User: A phenylalanine on one of the target's helices lies beneath a whole cluster of binder side chains. The target is an HTH arsR-type domain-containing protein from unclassified Candidatus Omnitrophota, possibly just one domain of it.

Target sequence: MEESCINFFRALSDITRQEILELLAEHERCVNELCREFENMTQPTISHHLQILKRCDLVRTHRKGKMIYYSINKKVLRNGFEGFIARFDIEILE

Starting minibinder, 90 residues: EEEEEEEEIDIEELDKELDKLSDEELIDLFLEEIEELQKKGKKKGGKSIIKKIIKIALKLLKRFKGNLKKIIRIIANVSKALSSFGILAQ

Predicted structure:
């Protein structure tokens, strides 16, 4: 549990992953749509970042026909921070 | 010398003062405290600053609870602060 909480903030500490999440906040997107928003990034690179976000449950996948779309997991984004703050208070204050 | 950095933070008083600030003033304070933490790093006073940053972040999350982009940015800034203090390196 503590390790997954730390991984949550690590996943959000990368500027590319922050930008991906901001784009997904507008609407769900597939990898190709995300790649168009980033100059000089390849699909494997974008997919790698999405995999990191998916492991932390920050994004979810949804099939639409032959394409896979990514969307923000709003509950994890909000609840992960609140859970970390509670743990952070205990560890830092003691 | 480390005892001198220990400003007592009255959490109830801080909470009330933060509630008086406009959205812009609160964001400005948030960013100022993060910048201050980055200058101090792990030096004296850093723990007090990070407690303040977290309290401000919780207030901002309440104010912008329907705005995912702002929520992402607030949390990203907290991650930046935690990294500066060395917590994410565990």
């Amino acid at each position: 549990m503590e390790e997954s909480c730390i991984n949550f903030f690590r996943a959000l500490s990368d500027i590319t992953r922050q930008e991906i999440l901001e784009l997904l906040a507008e609407h769900e997107r597939c990898v190709n749509e995300l790649c168009r928003e980033f100059e000089n990034m390849t699909q494997p690179t974008i997919s790698h970042h999405l995999q990191i976000l998916k492991r932390c449950d920050l994004v979810r996948t949804h099939r639409k026909g032959k394409m896979i779309y990514y969307s923000i997991n709003k509950k994890v984004l909000r609840n992960g921070f609140e859970g970390f703050i509670a743990r952070f208070d205990i560890e830092i204050l003691e | 010398e480390e005892e001198e950095e220990e400003e007592e933070i009255d959490i109830e008083e801080l909470d009330k003062e933060l509630d008086k600030l406009s959205d812009e003033e609160l964001i400005d304070l948030f960013l100022e405290e993060i910048e201050e933490l980055q200058k101090k790093g792990k030096k004296k006073g850093g723990k007090s600053i990070i407690k303040k940053i977290i309290k401000i972040a919780l207030k901002l999350l309440k104010r912008f609870k329907g705005n995912l982009k702002k929520i992402i940015r607030i949390i990203a800034n907290v991650s930046k602060a935690l990294s500066s203090f060395g917590i994410l390196a565990q």

How do they meet?

Model: That phenylalanine is target F81. Binder helices 4 and 5 cover it and nearby hydrophobic residues, while binder K69 and R73 form salt bridges with target E26 and E22. All structures and effects on binding here are model predictions, untested by experiment.

User: The first step makes the binder mutations K65H and L82E. Loop residue K65 has no steady contact, and L82, in helix 5, rests against target F9 and F88. What happens?

Model: The design ranks far worse, and no reliable binding arrangement emerges. A carboxylate between aromatic rings is a plausible cause, though the pair cannot be separated here.

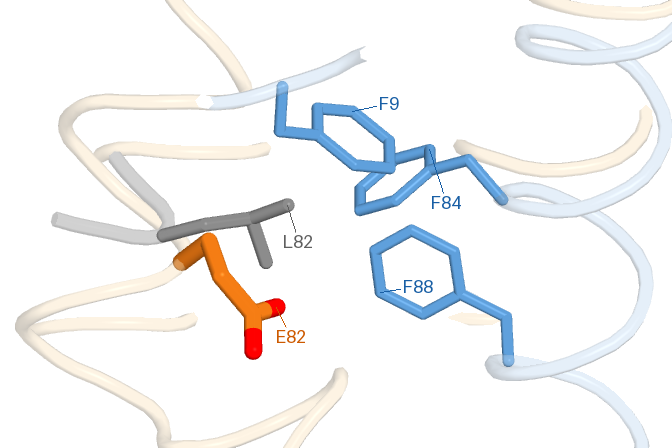
Binder L82E beside target F9, F84 and F88, with the old side chain gray, the new one orange and target residues blue. Here and below, any dashes link polar atoms that lie close in one sampled model; a bond that most other predictions lack is treated as absent in the text.

User: What about A57G with S79W? A57, in helix 4, touches target F81. S79, in helix 5, meets target F9 and S13 and hydrogen-bonds to the F9 backbone.

Model: This ranks far worse, with the binder's placement uncertain. Tryptophan may be too large for the space, and glycine may loosen helix 4.

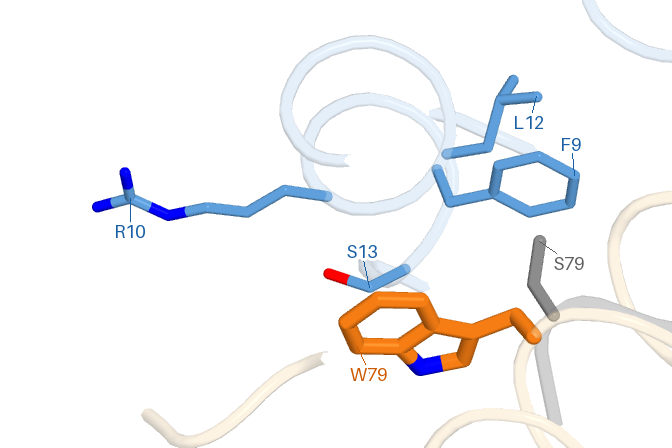
Binder S79W with target F9, R10, L12 and S13.

User: Next come I72V and R73Y in helix 5. Binder I72 lies against target L21, E22 and L77, and R73 pairs with target E22.

Model: Together they rank worse. Valine no longer reaches target L77, and tyrosine only grazes E22. Reduced packing and the missing salt bridge could both contribute, despite a new hydrogen bond from binder S83 to target S13.

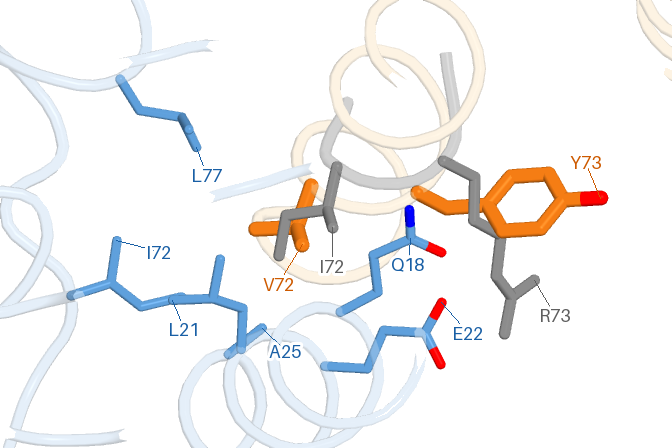
Binder I72V and R73Y near target L21, E22 and L77.

User: And K65V alone, at the loop position with no steady partner?

Model: The ranking is about the same, so the starting sequence remains the working design. Valine just brushes target R78, suggesting that this position contributes little.

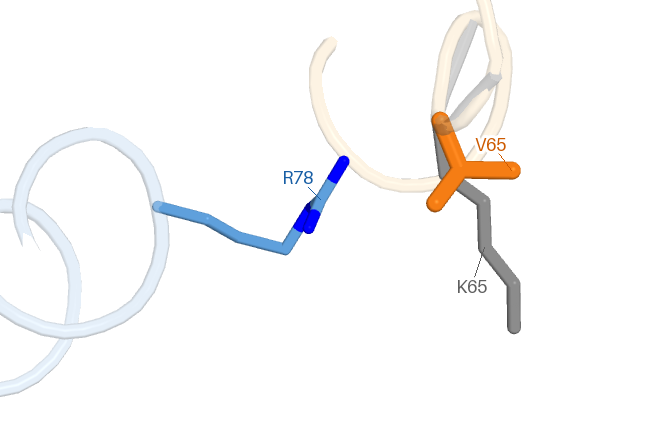
Binder K65V near target R78.

User: How does R73I fare, replacing the arginine paired with target E22?

Model: It ranks worse. Isoleucine hardly reaches the glutamate and cannot complement its charge. Both replacements of binder R73 are consistent with a useful salt bridge.

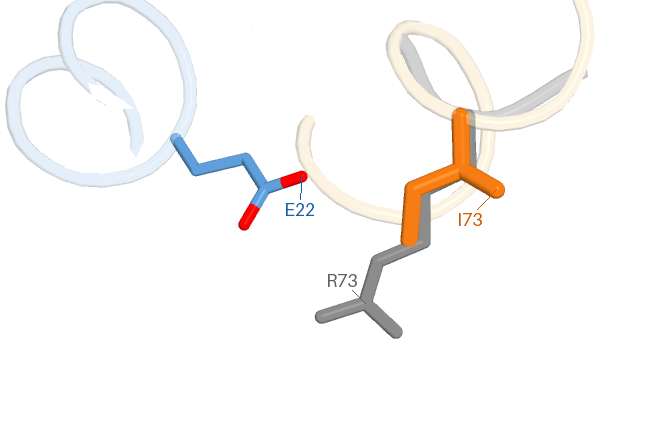
Binder R73I beside target E22.

User: S79R replaces the serine next to target F9 and S13. What follows?

Model: The result ranks far worse, and the model cannot place the binder with confidence. Arginine and tryptophan are both bulky, so lack of room is the likely explanation.

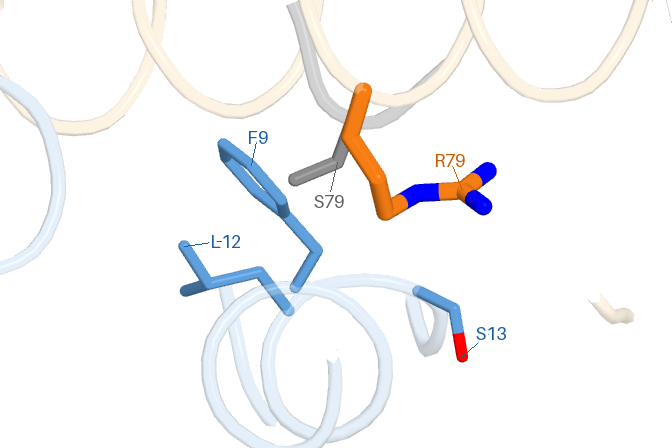
Binder S79R with target F9, L12 and S13.

User: What does L82K do where leucine meets target F9 and F88?

Model: On its own it ranks far worse, leaving no dependable model of the complex. Lysine's charged tip probably cannot stay hydrated in this aromatic patch.

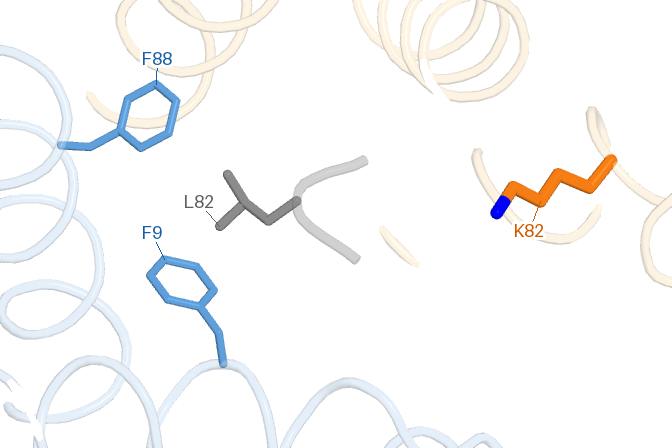
Binder L82K laid onto the earlier design's pose, beside target F9 and F88.

User: K80R changes a helix 5 lysine that has no steady target contact. How does it rank?

Model: It ranks better and becomes the working design. Arginine lies against target S13 and hydrogen-bonds to Q18, plausibly because its guanidinium offers more reach and more donors. Binder S79 gains contact with target L12 but gives up its backbone hydrogen bond, and binder L88 settles against target R10.

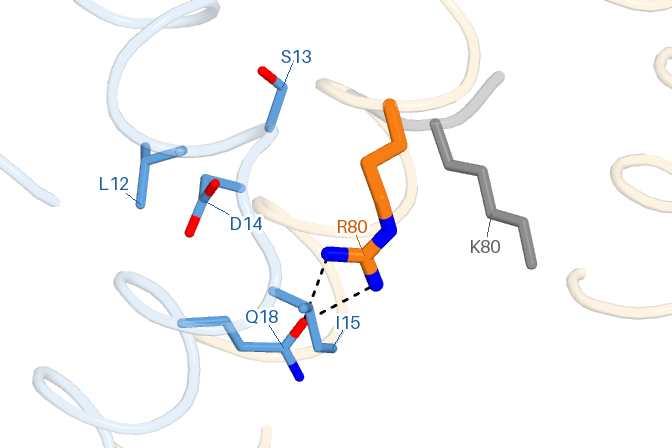
Binder R80 from K80R near target S13, I15 and Q18.

User: Now L82R, again at the leucine against target F9 and F88?

Model: That ranks far worse, with no trustworthy docked position. Glutamate, lysine and arginine have all fared alike here, which suggests that the patch resists charge of either sign.

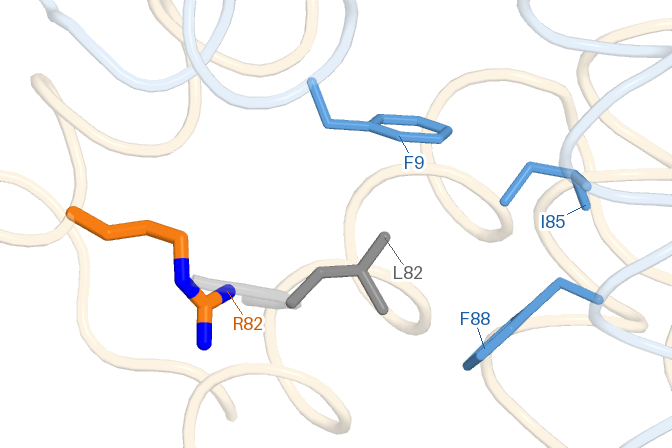
Binder L82R laid onto the earlier design's pose, with target F9, I85 and F88.

User: Take K51Q with L88I. K51, in helix 4, touches target I92 and L93. L88, in the terminal loop, contacts target F9 and R10, with a backbone hydrogen bond to R10.

Model: The pair ranks worse. Glutamine keeps only target L93, and isoleucine only F9, losing the hydrogen bond. Branching close to the backbone may shift the loop, but either mutation could be responsible.

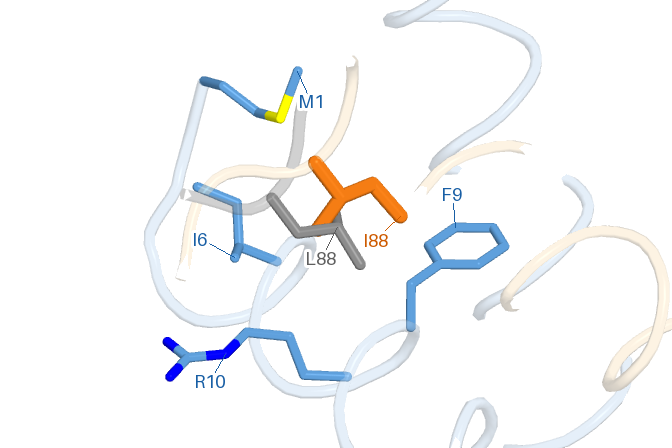
Binder L88I with target I6, F9 and R10.

User: What about E33Y and I87L? E33, in helix 3, has no steady contact, while I87, in the terminal loop, touches target F88.

Model: This combination ranks better, and the working design takes on both mutations. Tyrosine still has no steady partner, but leucine reaches target I92 as well as F88. Binder K47 and I50 also gain contact with target L93. Leucine's shape may seat this end more snugly, though this step alone cannot assign credit.

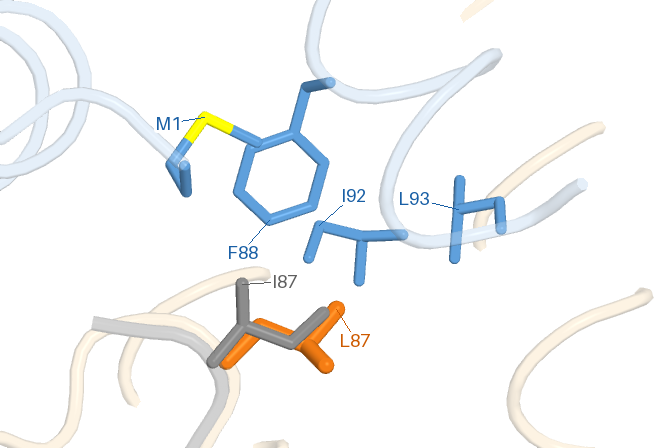
Binder I87L with target F88, I92 and L93.

User: L87I keeps Y33 and reverses the mutation beside target F88 and I92. What is the outcome?

Model: The reversal ranks worse. Contact with target I92 disappears, as do those from binder K47 and I50 to target L93. This isolates a benefit from leucine, probably through its fit, and leaves the value of Y33 unknown.

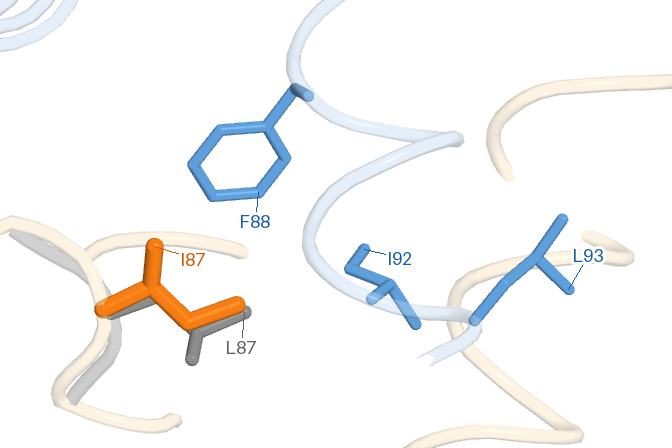
Binder L87I with target F88, I92 and L93.

User: Consider L58I with L88I. L58, in helix 4, rests on target F81. Binder L88 now meets target F9, R10 and F88 and still makes its backbone hydrogen bond.

Model: These rank far worse. Binder I58 makes only glancing contacts, and I88 again keeps just target F9. Binder K47 and I50 also leave target L93. The repeated loss of R10 casts suspicion on L88I, although it never appears alone.

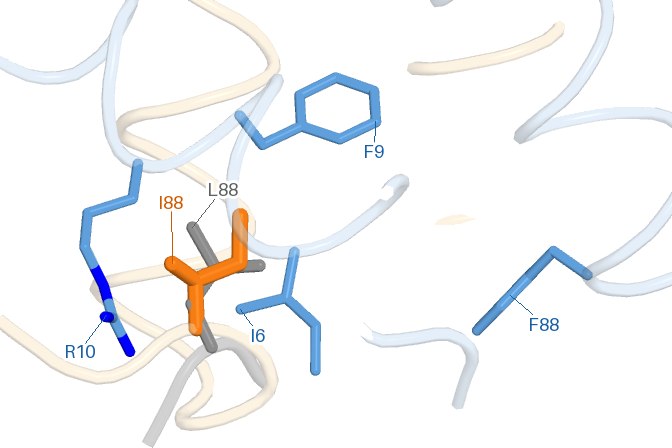
Binder L88I near target F9, R10 and F88.

User: And L58H with L61F, replacing two helix 4 leucines that touch target F81?

Model: There is little change in rank, and neither is kept. Histidine moves to target I85, while phenylalanine spreads across R78, F81 and E82. The larger ring may make up for what histidine gives up.

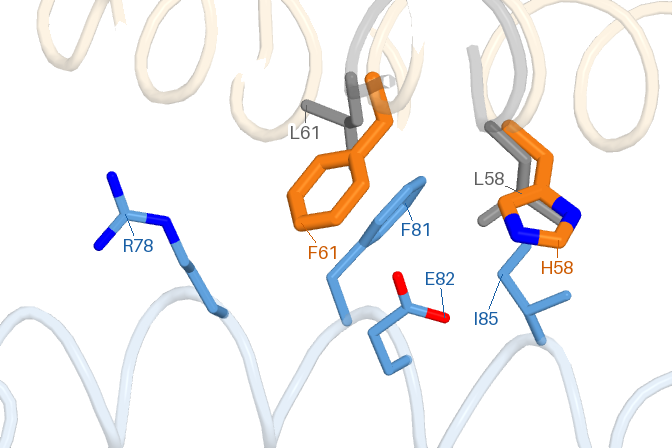
Binder L61F and L58H with target R78, F81, E82 and I85.

User: Suppose L58H comes with I72V instead. Binder L58 touches target F81, and binder I72 now meets target L21 and E22.

Model: That version ranks far worse. Histidine hydrogen-bonds to target E82, but valine retains only L21. Binder K69 stops lying against target E26, and binder R80 leaves target S13. Both designs containing I72V decline, hinting that the longer side chain helps seat helix 5.

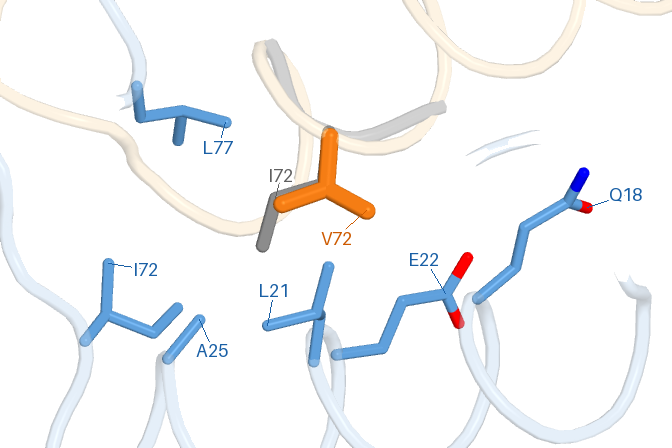
Binder I72V near target L21, E22 and L77.

User: S79A removes the hydroxyl from the serine now against target F9, L12 and S13. Does the ranking move?

Model: It stays about level, and the working design keeps serine. Alanine touches the same residues. Considering tryptophan and arginine too, small size seems to matter more than the hydroxyl.

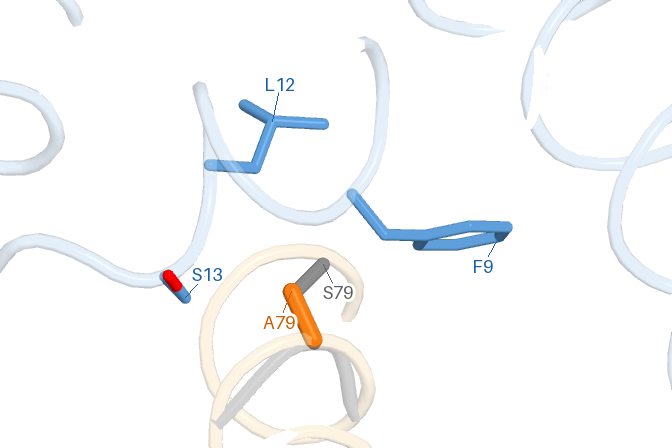
Binder S79A with target F9, L12 and S13.

User: How about K47V and R80M? K47, in helix 4, contacts target L93, and R80 meets target S13 and hydrogen-bonds to Q18.

Model: The design ranks worse. Valine scarcely reaches target L93, and methionine keeps S13 without the bond to Q18. That fits the earlier gain from arginine, but shortening binder K47 may also cost something.

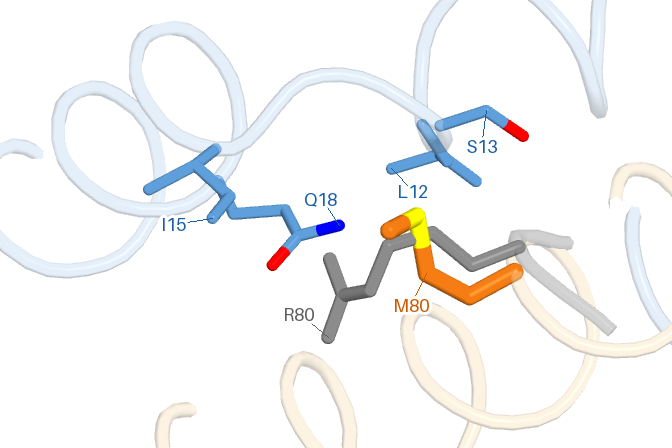
Binder R80M with target S13, I15 and Q18.

User: Next, A57G joins I75L. A57 has no steady contact in the working design, and I75, in helix 5, sits against target L12, L77 and F81.

Model: A worse ranking results. Leucine keeps the same partners, glycine just skims target F81, and binder L68 loses target I72. These contacts explain little; a less stable helix or a subtly poorer fit is possible.

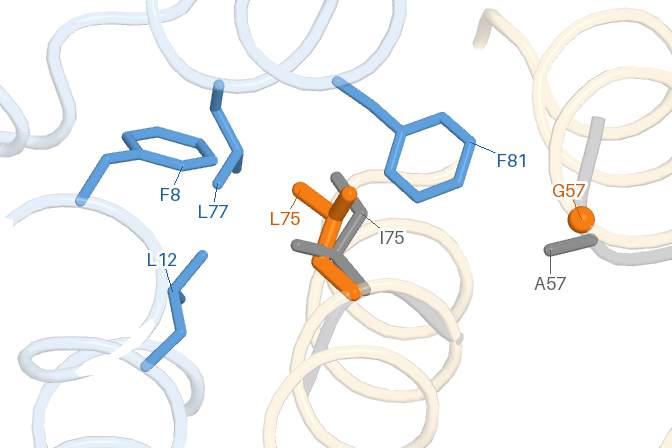
Binder I75L and A57G with target L12, L77 and F81.

User: What if I75L, at that site against target L12, L77 and F81, comes with L61F, whose leucine also touches target F81?

Model: This ranks far worse. Binder L75 keeps its partners and F61 adds target R78, but binder K47 and I50 lose target L93, and binder R80 loses target S13. Reshaping both side chains around target F81 may tilt the binder. L61F was tolerated alongside L58H, so I75L or this particular combination is suspect.

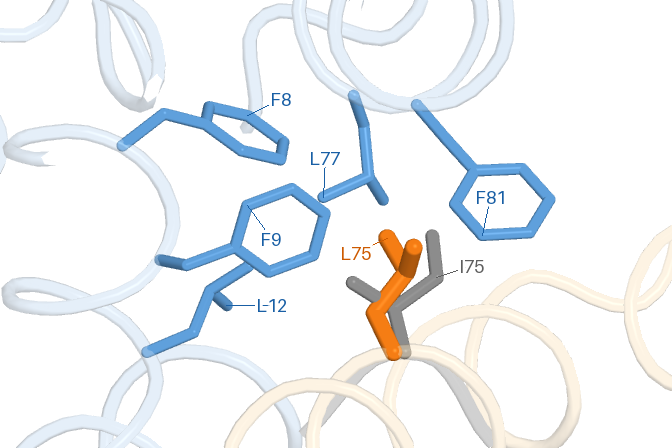
Binder I75L with target F9, L12, L77 and F81.

User: Which design comes out best overall?

Model: The one carrying E33Y, K80R and I87L. It ranks far better than the start, and its predicted interface is confident.

Final sequence: EEEEEEEEIDIEELDKELDKLSDEELIDLFLEYIEELQKKGKKKGGKSIIKKIIKIALKLLKRFKGNLKKIIRIIANVSRALSSFGLLAQ

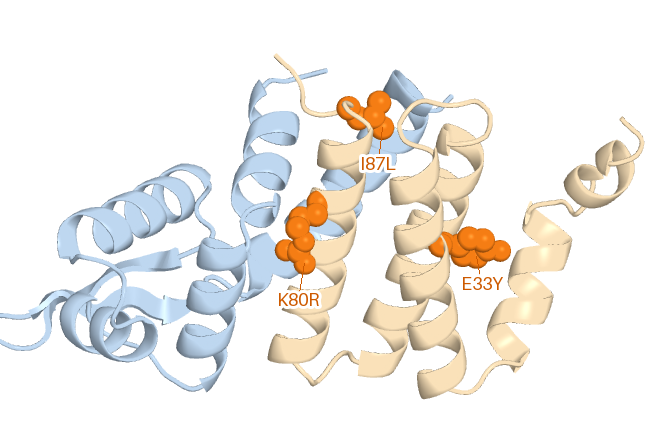
The final complex, with the target pale blue, the binder pale orange and side chains that differ from the start as orange spheres.

User: What does this target want from a binder?

Model: The predictions favor a closely fitted hydrophobic core. Binder L82 covers target F9 and F88, L87 reaches target F88 and I92, and position 79 needs a small residue such as serine or alanine. Binder L58, L61 and I75 surround target F81, I72 meets target L21, and L88 holds target F9 and R10. The evidence for keeping these last residues is less direct, since they change only in pairs.

At the polar edge, the predictions favor arginine at binder 73 for target E22 and at binder 80 for target Q18. Binder K69 also pairs with target E26, though it is never varied.

Avoid charge at binder 82, bulk at 79 and hydrophobic replacements for those arginines. Treat leucine and isoleucine as different shapes, because exchanging them can change the predicted fit.